# An antibody Fv against a RelE/ParE family toxin

The target is a bacterial toxin of the RelE/ParE family, the toxic half of a type II toxin-antitoxin system. The site is a helical surface near its N-terminus, together with the preceding strand and the C-terminal tail.

Target sequence: MSYRAEYTPLFGSNLIRYAGLRGRIFRRVKRVLENPYHNTERLGHEPGQANLRGCRSARIDRNFRLVFVICEECRAVPECEYCFCEGLPDQTVVFLTVGTHERAYALRESEAEYDQ

Starting Fv: VH: EVQLQESGPSLVKPSQTLSLTCSVTGDSITSNDWSWIRKFPGNKLEYMGYIFDDGETYYHPSLKSRISITRDTSKNQHYLQLSSVTTEDTATYYCANLLLQYWGEGTLVTVSA VL: DIVLTQSPATLSVTPGDSVSLSCRASQSVDDFHHWYQQKSHESPRLLIKYVSQRFSGIPSRFSGSGSGTDFTLSINSVETEDFGMYFCQQLSEDPLTFGGGTKLEIK

A model of the two together, with the target as the first chain:
């Protein structure tokens, strides 16, 4: 019962940027798709930072994070600014970005837009 | 809609520097990452290098001593320079975004005495 | 460098045939594998990303499958506009590399 995956352009660009981590990123992506609620963290809105309510993160290692939304979850969060799930079914994960802890949580709306 | 167009000379002599311009319309070059690709006679494609939105670059190891990718944000252009060319650098050169979703039309560059 | 070997080098078919193009990697590239099409006198275009995900605007007759080291592009009922070159690409390891291509031509 694996989830369907979608990937934003920002995720793709950072996958290329972080060449030494690509294998780890892929393995974590696969585990998220098996159960995106397991060993993942709900994100919020810290003052002075991007509003990440409705998003989740998963650790890749000590310093790197995978940031995503689960479409049935983010559609239920009206404040979610990154729910790029229009036209996508439930049981879909949209991977928004990957990066260092600091960079991954500085997500910009235009950089996380679905593959358009 | 993002559009890319290569420009530059079609004929370059050996030992000279090949210089190409990629003009981007429909988006700011600082809002994306960009790359240069070439296709040799015989249909071999090579990812030459890329420039990220923050100006960092990556170059193919075989080209690292001869290649430079730069940009001019005021002109919305990025550039390829390949020094000390030989006939083996004859190829069609393309600019594209990093993810290769948008490609320029390509420009054939012949290196010949 | 990861070498991608495409086979066959040339496929001669009649419109309406269904075909499969093979790409084999010299080491696992996981699912970091894309397919491109290049018709005569045109620039390449992205067809399939991440093994099996059609890029925007790509007809459903194109599909991709595989994992690790063995990848397949399938075209169900080839149309006349499908003739041209097809290239695979890996994104697992720098330098990013392409296969040598398969030419799809009319029989």
């Amino acid at each position: 019962m694996s989830y369907r995956a979608e990937y934003t352009p920002l995720f793709g660009s950072n996958l290329i940027r972080y060449a030494g981590l690509r294998g780890r990123i892929f393995r974590r992506v696969k585990r998220v798709l098996e159960n995106p609620y397991h060993n993942t963290e709900r994100l919020g809105h810290e003052p002075g930072q991007a509003n990440l309510r409705g998003c989740r993160s998963a650790r890749i290692d000590r310093n790197f994070r995978l940031v995503f939304v689960i479409c049935e979850e983010c559609r239920a969060v009206p404040e979610c600014e990154y729910c790029f799930c229009e036209g996508l079914p439930d049981q879909t994960v949209v991977f928004l970005t990957v990066g260092t802890h600091e960079r991954a949580y500085a997500l910009r709306e235009s950089e996380a837009e679905y593959d358009q | 809609e993002v559009q890319l167009q290569e420009s530059g000379p079609s004929l370059v002599k050996p030992s000279q520097t090949l210089s190409l311009t990629c003009s981007v319309t429909g988006d700011s070059i600082t809002s994306n990452d960009w790359s240069w690709i070439r296709k040799f006679p015989g249909n071999k494609l090579e990812y030459m290098g890329y420039i990220f939105d923050d100006g960092e670059t990556y170059y193919h190891p075989s080209l690292k001593s001869r290649i430079s990718i730069t940009r001019d944000t005021s002109k919305n252009q990025h550039y390829l320079q390949l020094s000390s060319v030989t006939t083996e650098d004859t190829a069609t050169y393309y600019c594209a975004n990093l993810l290769l979703q948008y490609w320029g039309e390509g420009t054939l560059v012949t290196v010949s005495a | 460098d990861i070498v991608l070997t495409q086979s066959p080098a040339t496929l001669s078919v009649t419109p309406g045939d269904s075909v499969s193009l093979s790409c084999r990697a010299s080491q696992s590239v996981d699912d970091f594998h894309h397919w491109y099409q290049q018709k005569s006198h045109e620039s390449p275009r992205l067809l399939i990303k991440y093994v099996s995900q059609r890029f925007s605007g790509i007809p459903s007759r194109f599909s991709g499958s595989g994992s690790g080291t063995d990848f397949t592009l399938s075209i169900n009922s080839v149309e006349t506009e499908d003739f041209g070159m097809y290239f695979c690409q890996q994104l697992s390891e720098d330098p990013l590399t392409f296969g040598g291509g398969t030419k799809l031509e009319i029989k």

All structures here are computer predictions, and each outcome is calculated from the modelled interface rather than measured. Numbering runs sequentially along each chain instead of following an antibody scheme. Binder residues carry VH or VL, and unlabelled residues belong to the target. Each design is made from, and compared with, the current lead, which is initially the starting Fv.

## The VH loops and the helical face

The first design combines VH D54E/L98Y with VL S92E, and the result is a large predicted loss. In the current lead, VH Asp54 (CDR-H2) forms a salt bridge with Arg17, VH Leu98 (CDR-H3) rests on Ser13 and Ile16, and VL Ser92 (CDR-L3) grazes Arg22. The variant cannot be placed reliably on the target. Tyrosine may be too bulky against the helix, but no edit can be singled out.

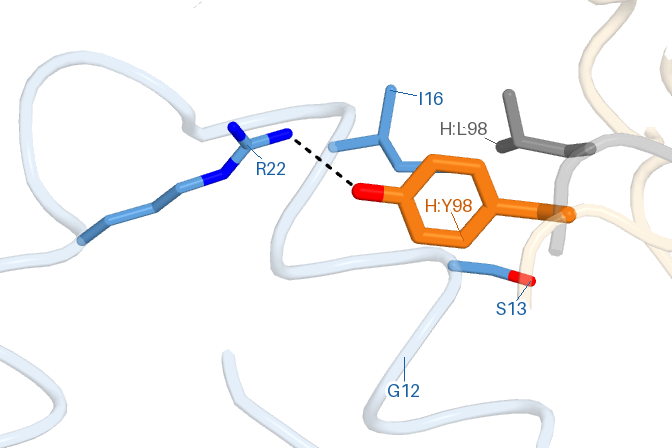
VH L98Y beside Gly12, Ser13, Ile16 and Arg22, with the old side chain gray, the new one orange and target residues blue. Here and below, any dashes link polar atoms that lie close in one sampled model; the text follows the consensus of the predictions, so the two can differ.

VH N32Y, in CDR-H1, leaves predicted binding about the same and is not kept. The asparagine has no steady contact, and the tyrosine only brushes Glu111. A salt bridge appears between VH Asp53 and Arg103, with no evident benefit.

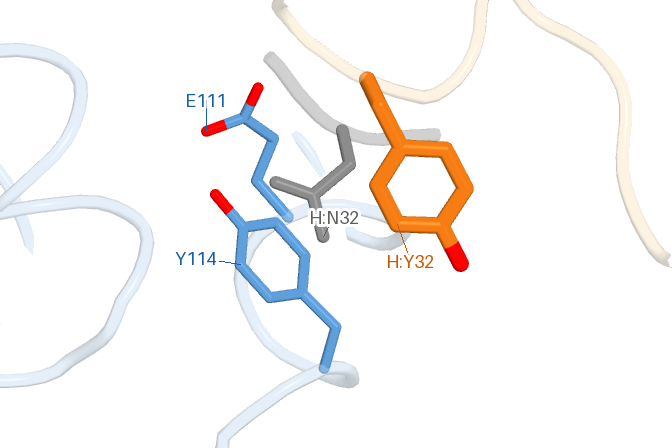
VH N32Y with Glu111 and Tyr114.

The design with VH Y50V/L99N and VL F55Q is predicted to bind worse. VH Tyr50 (CDR-H2) lies against Ile16, VH Leu99 (CDR-H3) covers Pro9 and Gly12, and VL Phe55 (CDR-L2) meets Asp115. Their smaller or more polar replacements keep faint contact at most. Other VH aromatics pick up Ile16, but VL Leu91 leaves it, and framework VL Lys49 loses its salt bridge to Asp115. Reduced nonpolar packing is a plausible cause.

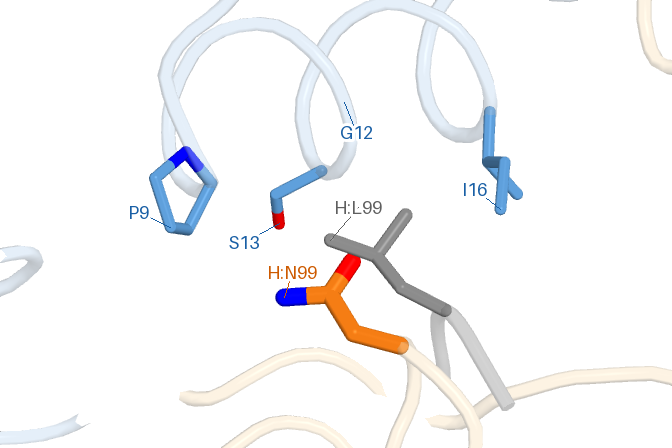
VH L99N with Pro9, Gly12, Ser13 and Ile16.

## Around Tyr7, Pro9 and Phe26

VL Y50R, in CDR-L2, is strongly disfavored by the calculation. The tyrosine packs against Tyr7, which arginine hardly reaches. VL Asp30 also loses Phe26, and the VL Lys49 bridge to Asp115 breaks. A flexible, charged side chain seems a poor substitute for a flat ring on this largely nonpolar patch.

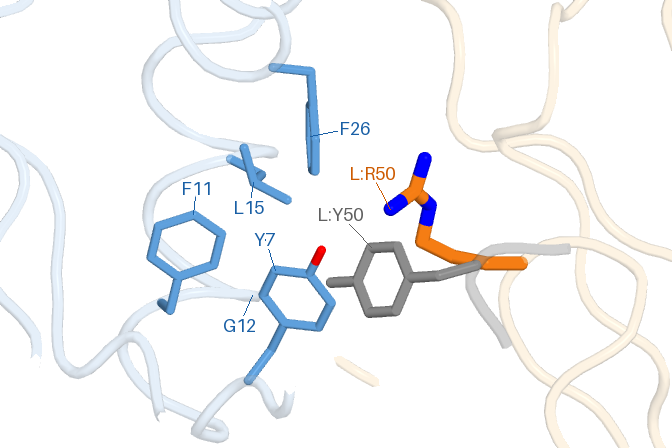
VL Y50R among Tyr7, Phe11, Gly12, Leu15 and Phe26.

The CDR-H3 edits VH L98F/L99F/Y102A give a predicted loss. VH Phe99 spreads beyond Pro9 and Gly12 onto Ser13 and Ile16, while VH Phe98 gives up the leucine's contacts with those last two residues. VH position 102 has no steady contact either way. New VH contacts form with Tyr114, but VL Lys49 again loses Asp115. Two rings may not fit where two leucines do.

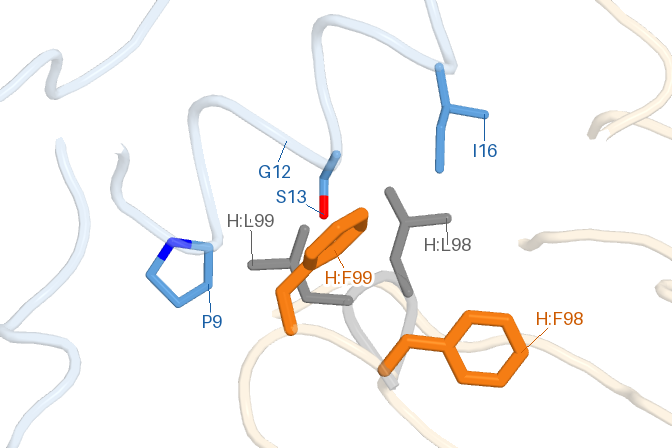
VH L98F/L99F with Pro9, Gly12, Ser13 and Ile16, the old binder laid onto the new pose.

VL F32A, in CDR-L1, is predicted to bind better and becomes the current lead. The phenylalanine touches Leu15, Arg22 and Phe26, whereas alanine keeps only Phe26. However, VL Tyr50 now reaches Phe26 too. The large ring probably crowds this spot, so removing it lets a neighbor settle in. A residue with many contacts is not necessarily a good fit.

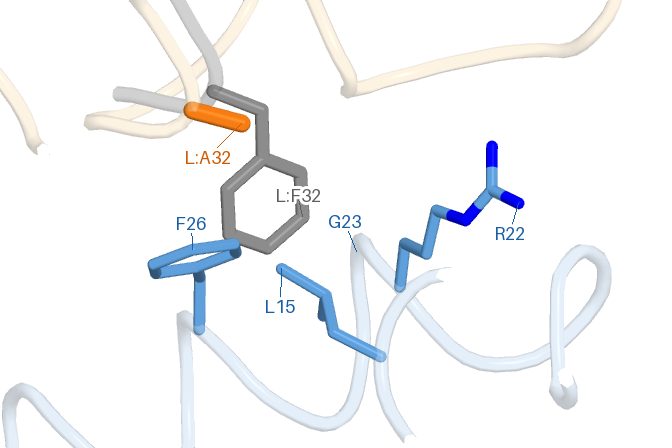
VL F32A with Leu15, Arg22, Gly23 and Phe26.

With VH D54L/L98E/L99D comes a large predicted loss, and no dependable pose. The edits remove an acid that pairs with Arg17 and put acids in place of the two CDR-H3 leucines covering Pro9, Gly12, Ser13 and Ile16. Burying charge without a partner is costly, which may explain the result, though the lost salt bridge could contribute.

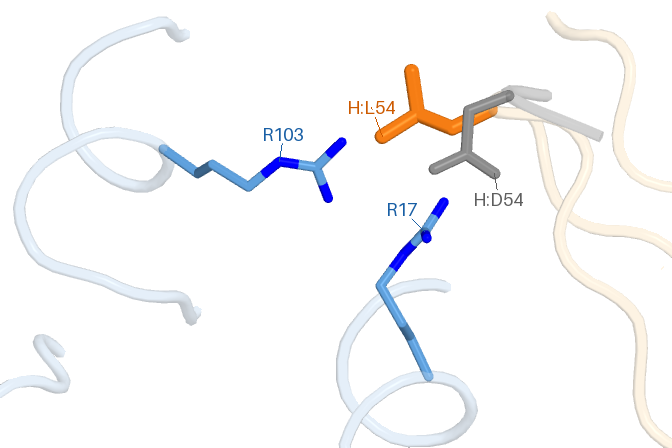
VH D54L with Arg17 and Arg103, the variant laid onto the earlier design's pose.

## The polar rim and neighboring loops

The calculation disfavors VH D53F with VL S56A/D94L. VH Asp53 (CDR-H2) bridges to Arg17, though it also sits near the like-charged Glu111, and phenylalanine instead leans on Arg108. VL Ser56 (CDR-L2) hydrogen-bonds to the Gln116 backbone, which an alanine side chain cannot do. VL Asp94 (CDR-L3) trades its Arg22 salt bridge for leucine packing on Ala19. The new contacts, including a VL Ser92 backbone bond to Arg22, apparently do not repay the polar ones lost.

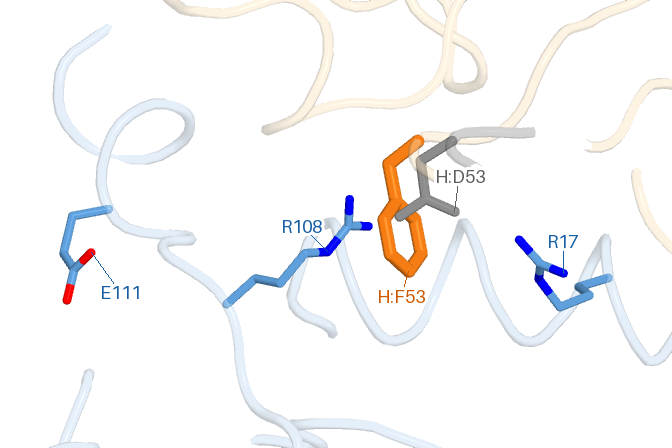
VH D53F with Arg17, Arg108 and Glu111.

VH Q101F with VL D31Q/S92Y makes no clear predicted difference, so the current lead stays. VH Phe101 (CDR-H3) packs on Pro9, which the glutamine only skims. VL Gln31 (CDR-L1) keeps the aspartate's contact with Phe26, and VL Tyr92 meets Gly23 where serine grazes Arg22. VL Leu96 loses Ile16, perhaps cancelling the added packing.

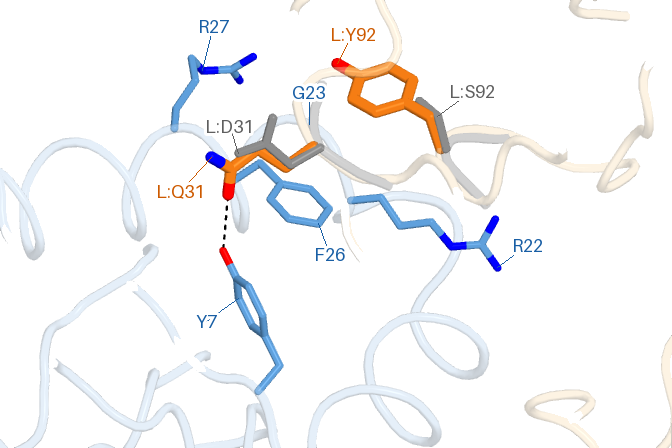
VL D31Q/S92Y with Tyr7, Arg22, Gly23, Phe26 and Arg27.

VL Q53T, in CDR-L2, is neutral in the calculation and is set aside. The glutamine hydrogen-bonds to the Ala5 backbone and lies along Glu6 and Tyr7, while the shorter threonine touches all three only lightly. VL Tyr50 gains Phe11 and Leu15, which may balance the exchange.

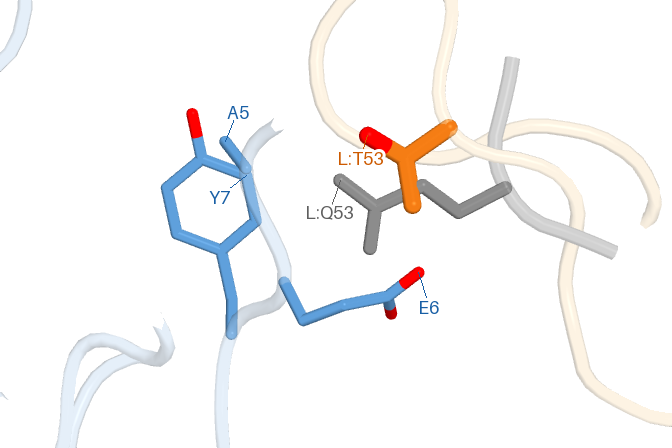
VL Q53T beside Ala5, Glu6 and Tyr7.

VH L98Q with VL Y50K/L96A is predicted to bind far worse, and the model finds no trustworthy arrangement. VH Leu98 and VL Leu96 (CDR-L3) both cover Ile16 in the current lead, and VL Tyr50 spans Tyr7 and Phe26. The replacements are polar, charged or very small, so they probably strip away much of the hydrophobic center. The lysine echoes the earlier arginine, although here its share is unknown.

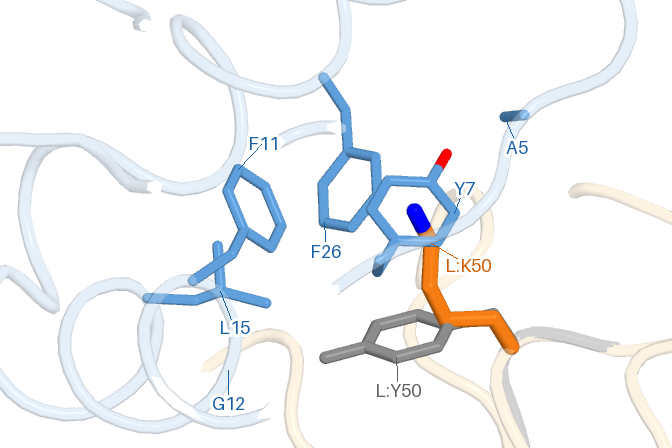
VL Y50K with Tyr7, Phe11, Leu15 and Phe26, the variant laid onto the earlier design's pose.

## Around Arg22 and Arg27

VL D30E/S92L/L96F brings a predicted gain and takes over as the current lead. In CDR-L1, VL Glu30 keeps Phe26 and, being one carbon longer than aspartate, reaches Arg27 for a salt bridge. VL Leu92 packs against Arg22 and hydrogen-bonds to it through the backbone, where serine makes only slight contact. VL Phe96 retains Ile16 and adds Arg22. Arginine offers a hydrocarbon stalk as well as a charged tip, so each change makes chemical sense, but the credit belongs to the set.

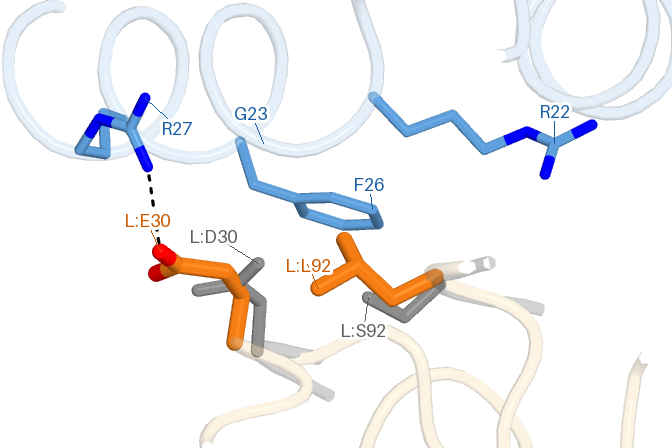
VL D30E/S92L with Arg22, Gly23, Phe26 and Arg27.

Predicted binding holds roughly level with VH T30S and VL L91G/D94W, which are not adopted. VH position 30 (CDR-H1) has no steady contact before or after. In CDR-L3, VL Gly91 gives up the leucine's packing on Ile16, and VL Trp94 gives up the Arg22 salt bridge, leaving both with only a glancing touch on Arg22. VH Glu56 also loses Arg17. New CDR-L2 contacts with Tyr7, Leu15 and Asp115 may compensate.

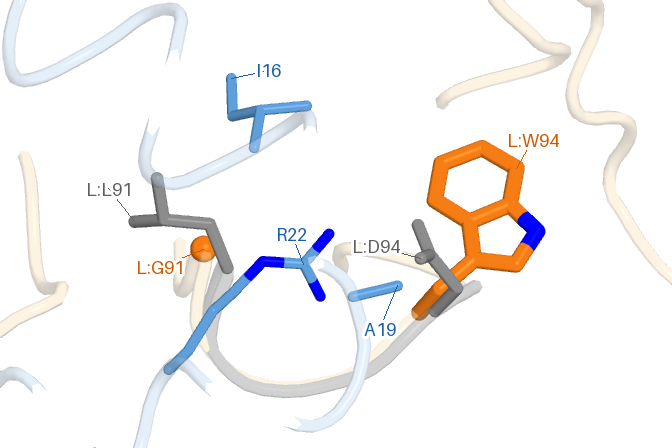
VL L91G/D94W with Ile16, Ala19 and Arg22.

VH N32Y, now made on the updated lead, produces no appreciable predicted change and is left out. Neither side chain contacts the target steadily, consistent with a position outside the working interface.

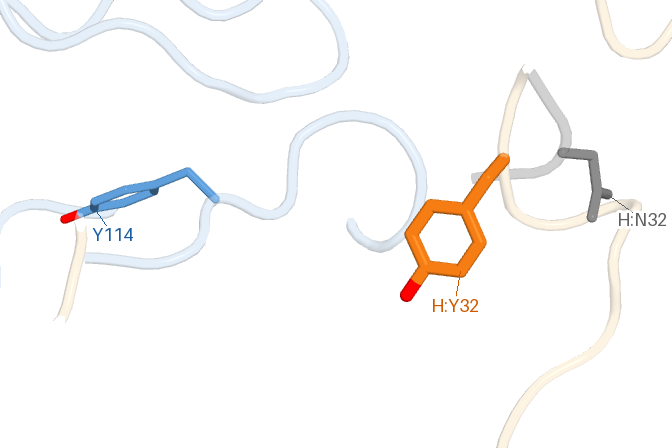
VH N32Y with Tyr114.

VL D94S is predicted to bind worse. Serine is short and uncharged, and it barely reaches Arg22, the aspartate's salt-bridge partner. VL Leu92 gains Phe26, evidently without making up the difference. This single edit suggests that the charge pair helps, although the neutral design containing VL Trp94 indicates that its loss can be offset.

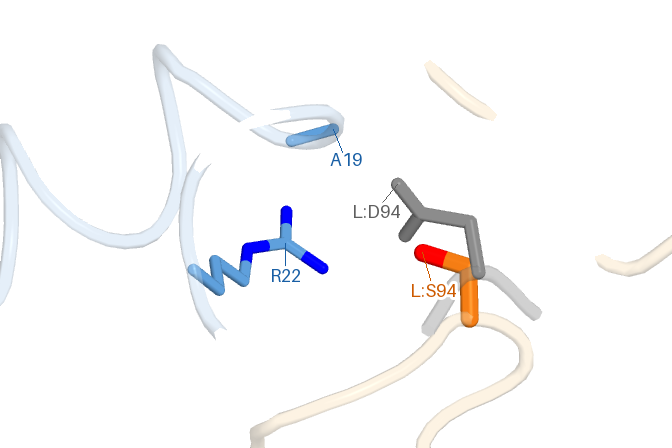
VL D94S with Ala19 and Arg22.

A large predicted loss follows VL D31A/A32V/L92N. VL Ala31 loses Phe26, VL Val32 still touches it, and VL Asn92 keeps the backbone bond to Arg22 but not the leucine's packing. The whole pose shifts: VH Asp33 and VH Asp53 gain bridges to Arg108, while VL Glu30 and VL Asp94 lose theirs and VL Tyr50 leaves Phe26. Valine might bring back crowding at VL position 32, but the other edits could equally be responsible.

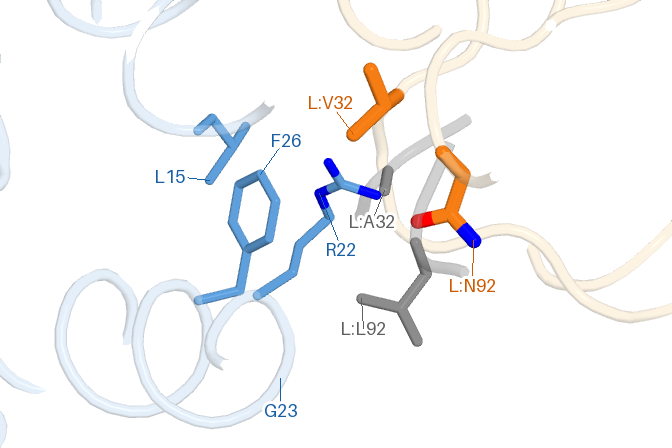
VL A32V/L92N with Leu15, Arg22, Gly23 and Phe26.

VL E93Q, in CDR-L3, is neither favored nor disfavored and is not carried forward. Both side chains only skim Arg22, and an added contact between VL Leu92 and Phe26 has no clear effect. Being near an arginine does not, it seems, make an acid useful.

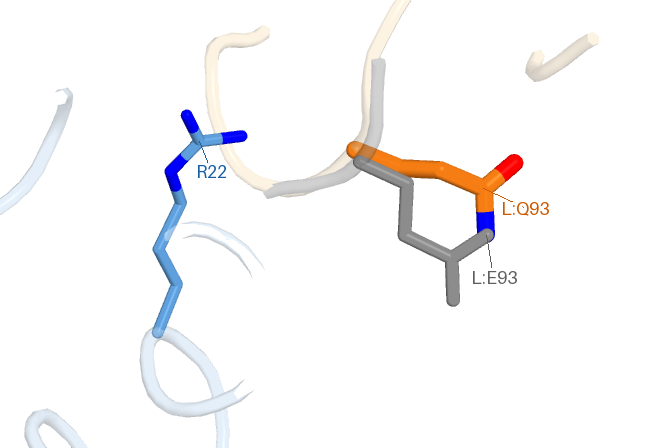
VL E93Q with Arg22.

## The strand beside CDR-L2

VL Q53T, made on the current lead, is favored by the calculation and is kept. Threonine now preserves both the glutamine's hydrogen bond to the Ala5 backbone and its packing on Tyr7, while VL Tyr50 gains Leu15. The same edit is neutral in the earlier background, where that bond is lost. The intervening VL edits may position the loop so that a shorter side chain suffices.

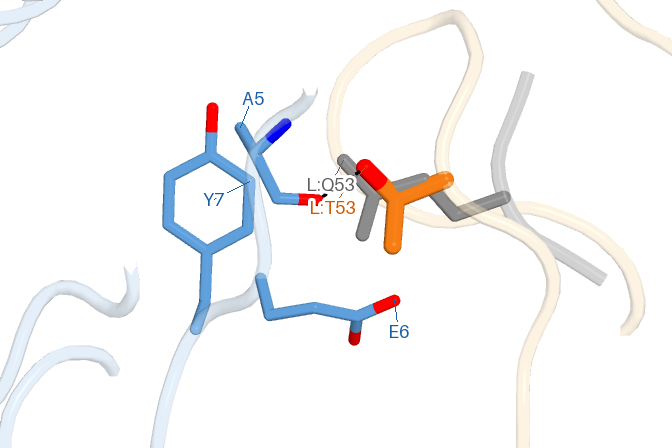
VL Q53T against Ala5, Glu6 and Tyr7.

## The whole interface

The best design carries VL D30E/F32A/Q53T/S92L/L96F with VH unchanged. It is predicted to bind far better than the starting Fv, and its interface is modelled with confidence.

Final Fv: VH: EVQLQESGPSLVKPSQTLSLTCSVTGDSITSNDWSWIRKFPGNKLEYMGYIFDDGETYYHPSLKSRISITRDTSKNQHYLQLSSVTTEDTATYYCANLLLQYWGEGTLVTVSA VL: DIVLTQSPATLSVTPGDSVSLSCRASQSVEDAHHWYQQKSHESPRLLIKYVSTRFSGIPSRFSGSGSGTDFTLSINSVETEDFGMYFCQQLLEDPFTFGGGTKLEIK

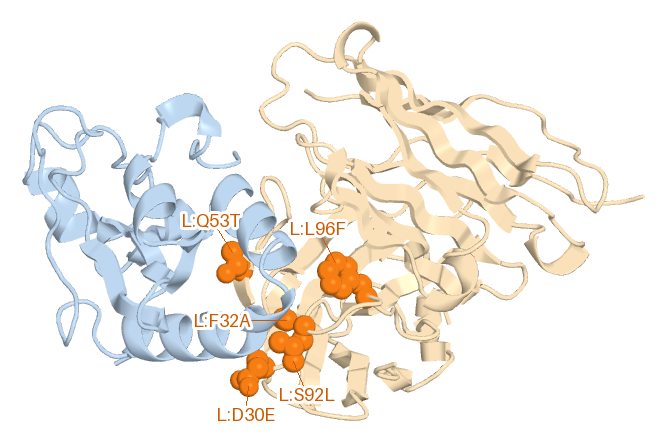
The final complex, with the target pale blue, the binder pale orange and side chains that differ from the start as orange spheres.

The predictions favor a closely fitted nonpolar center. VH Leu98 and Leu99 cover Pro9, Gly12, Ser13 and Ile16, with VH Tyr50, VH Phe52 and VL Phe96 also gathered around Ile16. Toward Tyr7, Leu15 and Phe26, they favor an aromatic ring at VL position 50 and a small side chain at VL position 32. VL Leu92 and Phe96 supply nonpolar surface against Arg22.

Around that center, the favored design offers acids to the arginines: VH Asp54 and Glu56 to Arg17, VL Asp94 to Arg22, and VL Glu30 to Arg27. VL Lys49 pairs with Asp115, while the small polar VL Thr53 and Ser56 hydrogen-bond to the target backbone at Ala5 and Gln116.

The calculations argue against a positive charge at VL position 50, a phenylalanine at VL position 32, and serine in place of VL Asp94. They also disfavor every design that makes the two CDR-H3 leucines polar, charged or aromatic, although those edits always come with others. Changes at VH position 32 and VL position 93, which scarcely meet the target, offer no predicted advantage.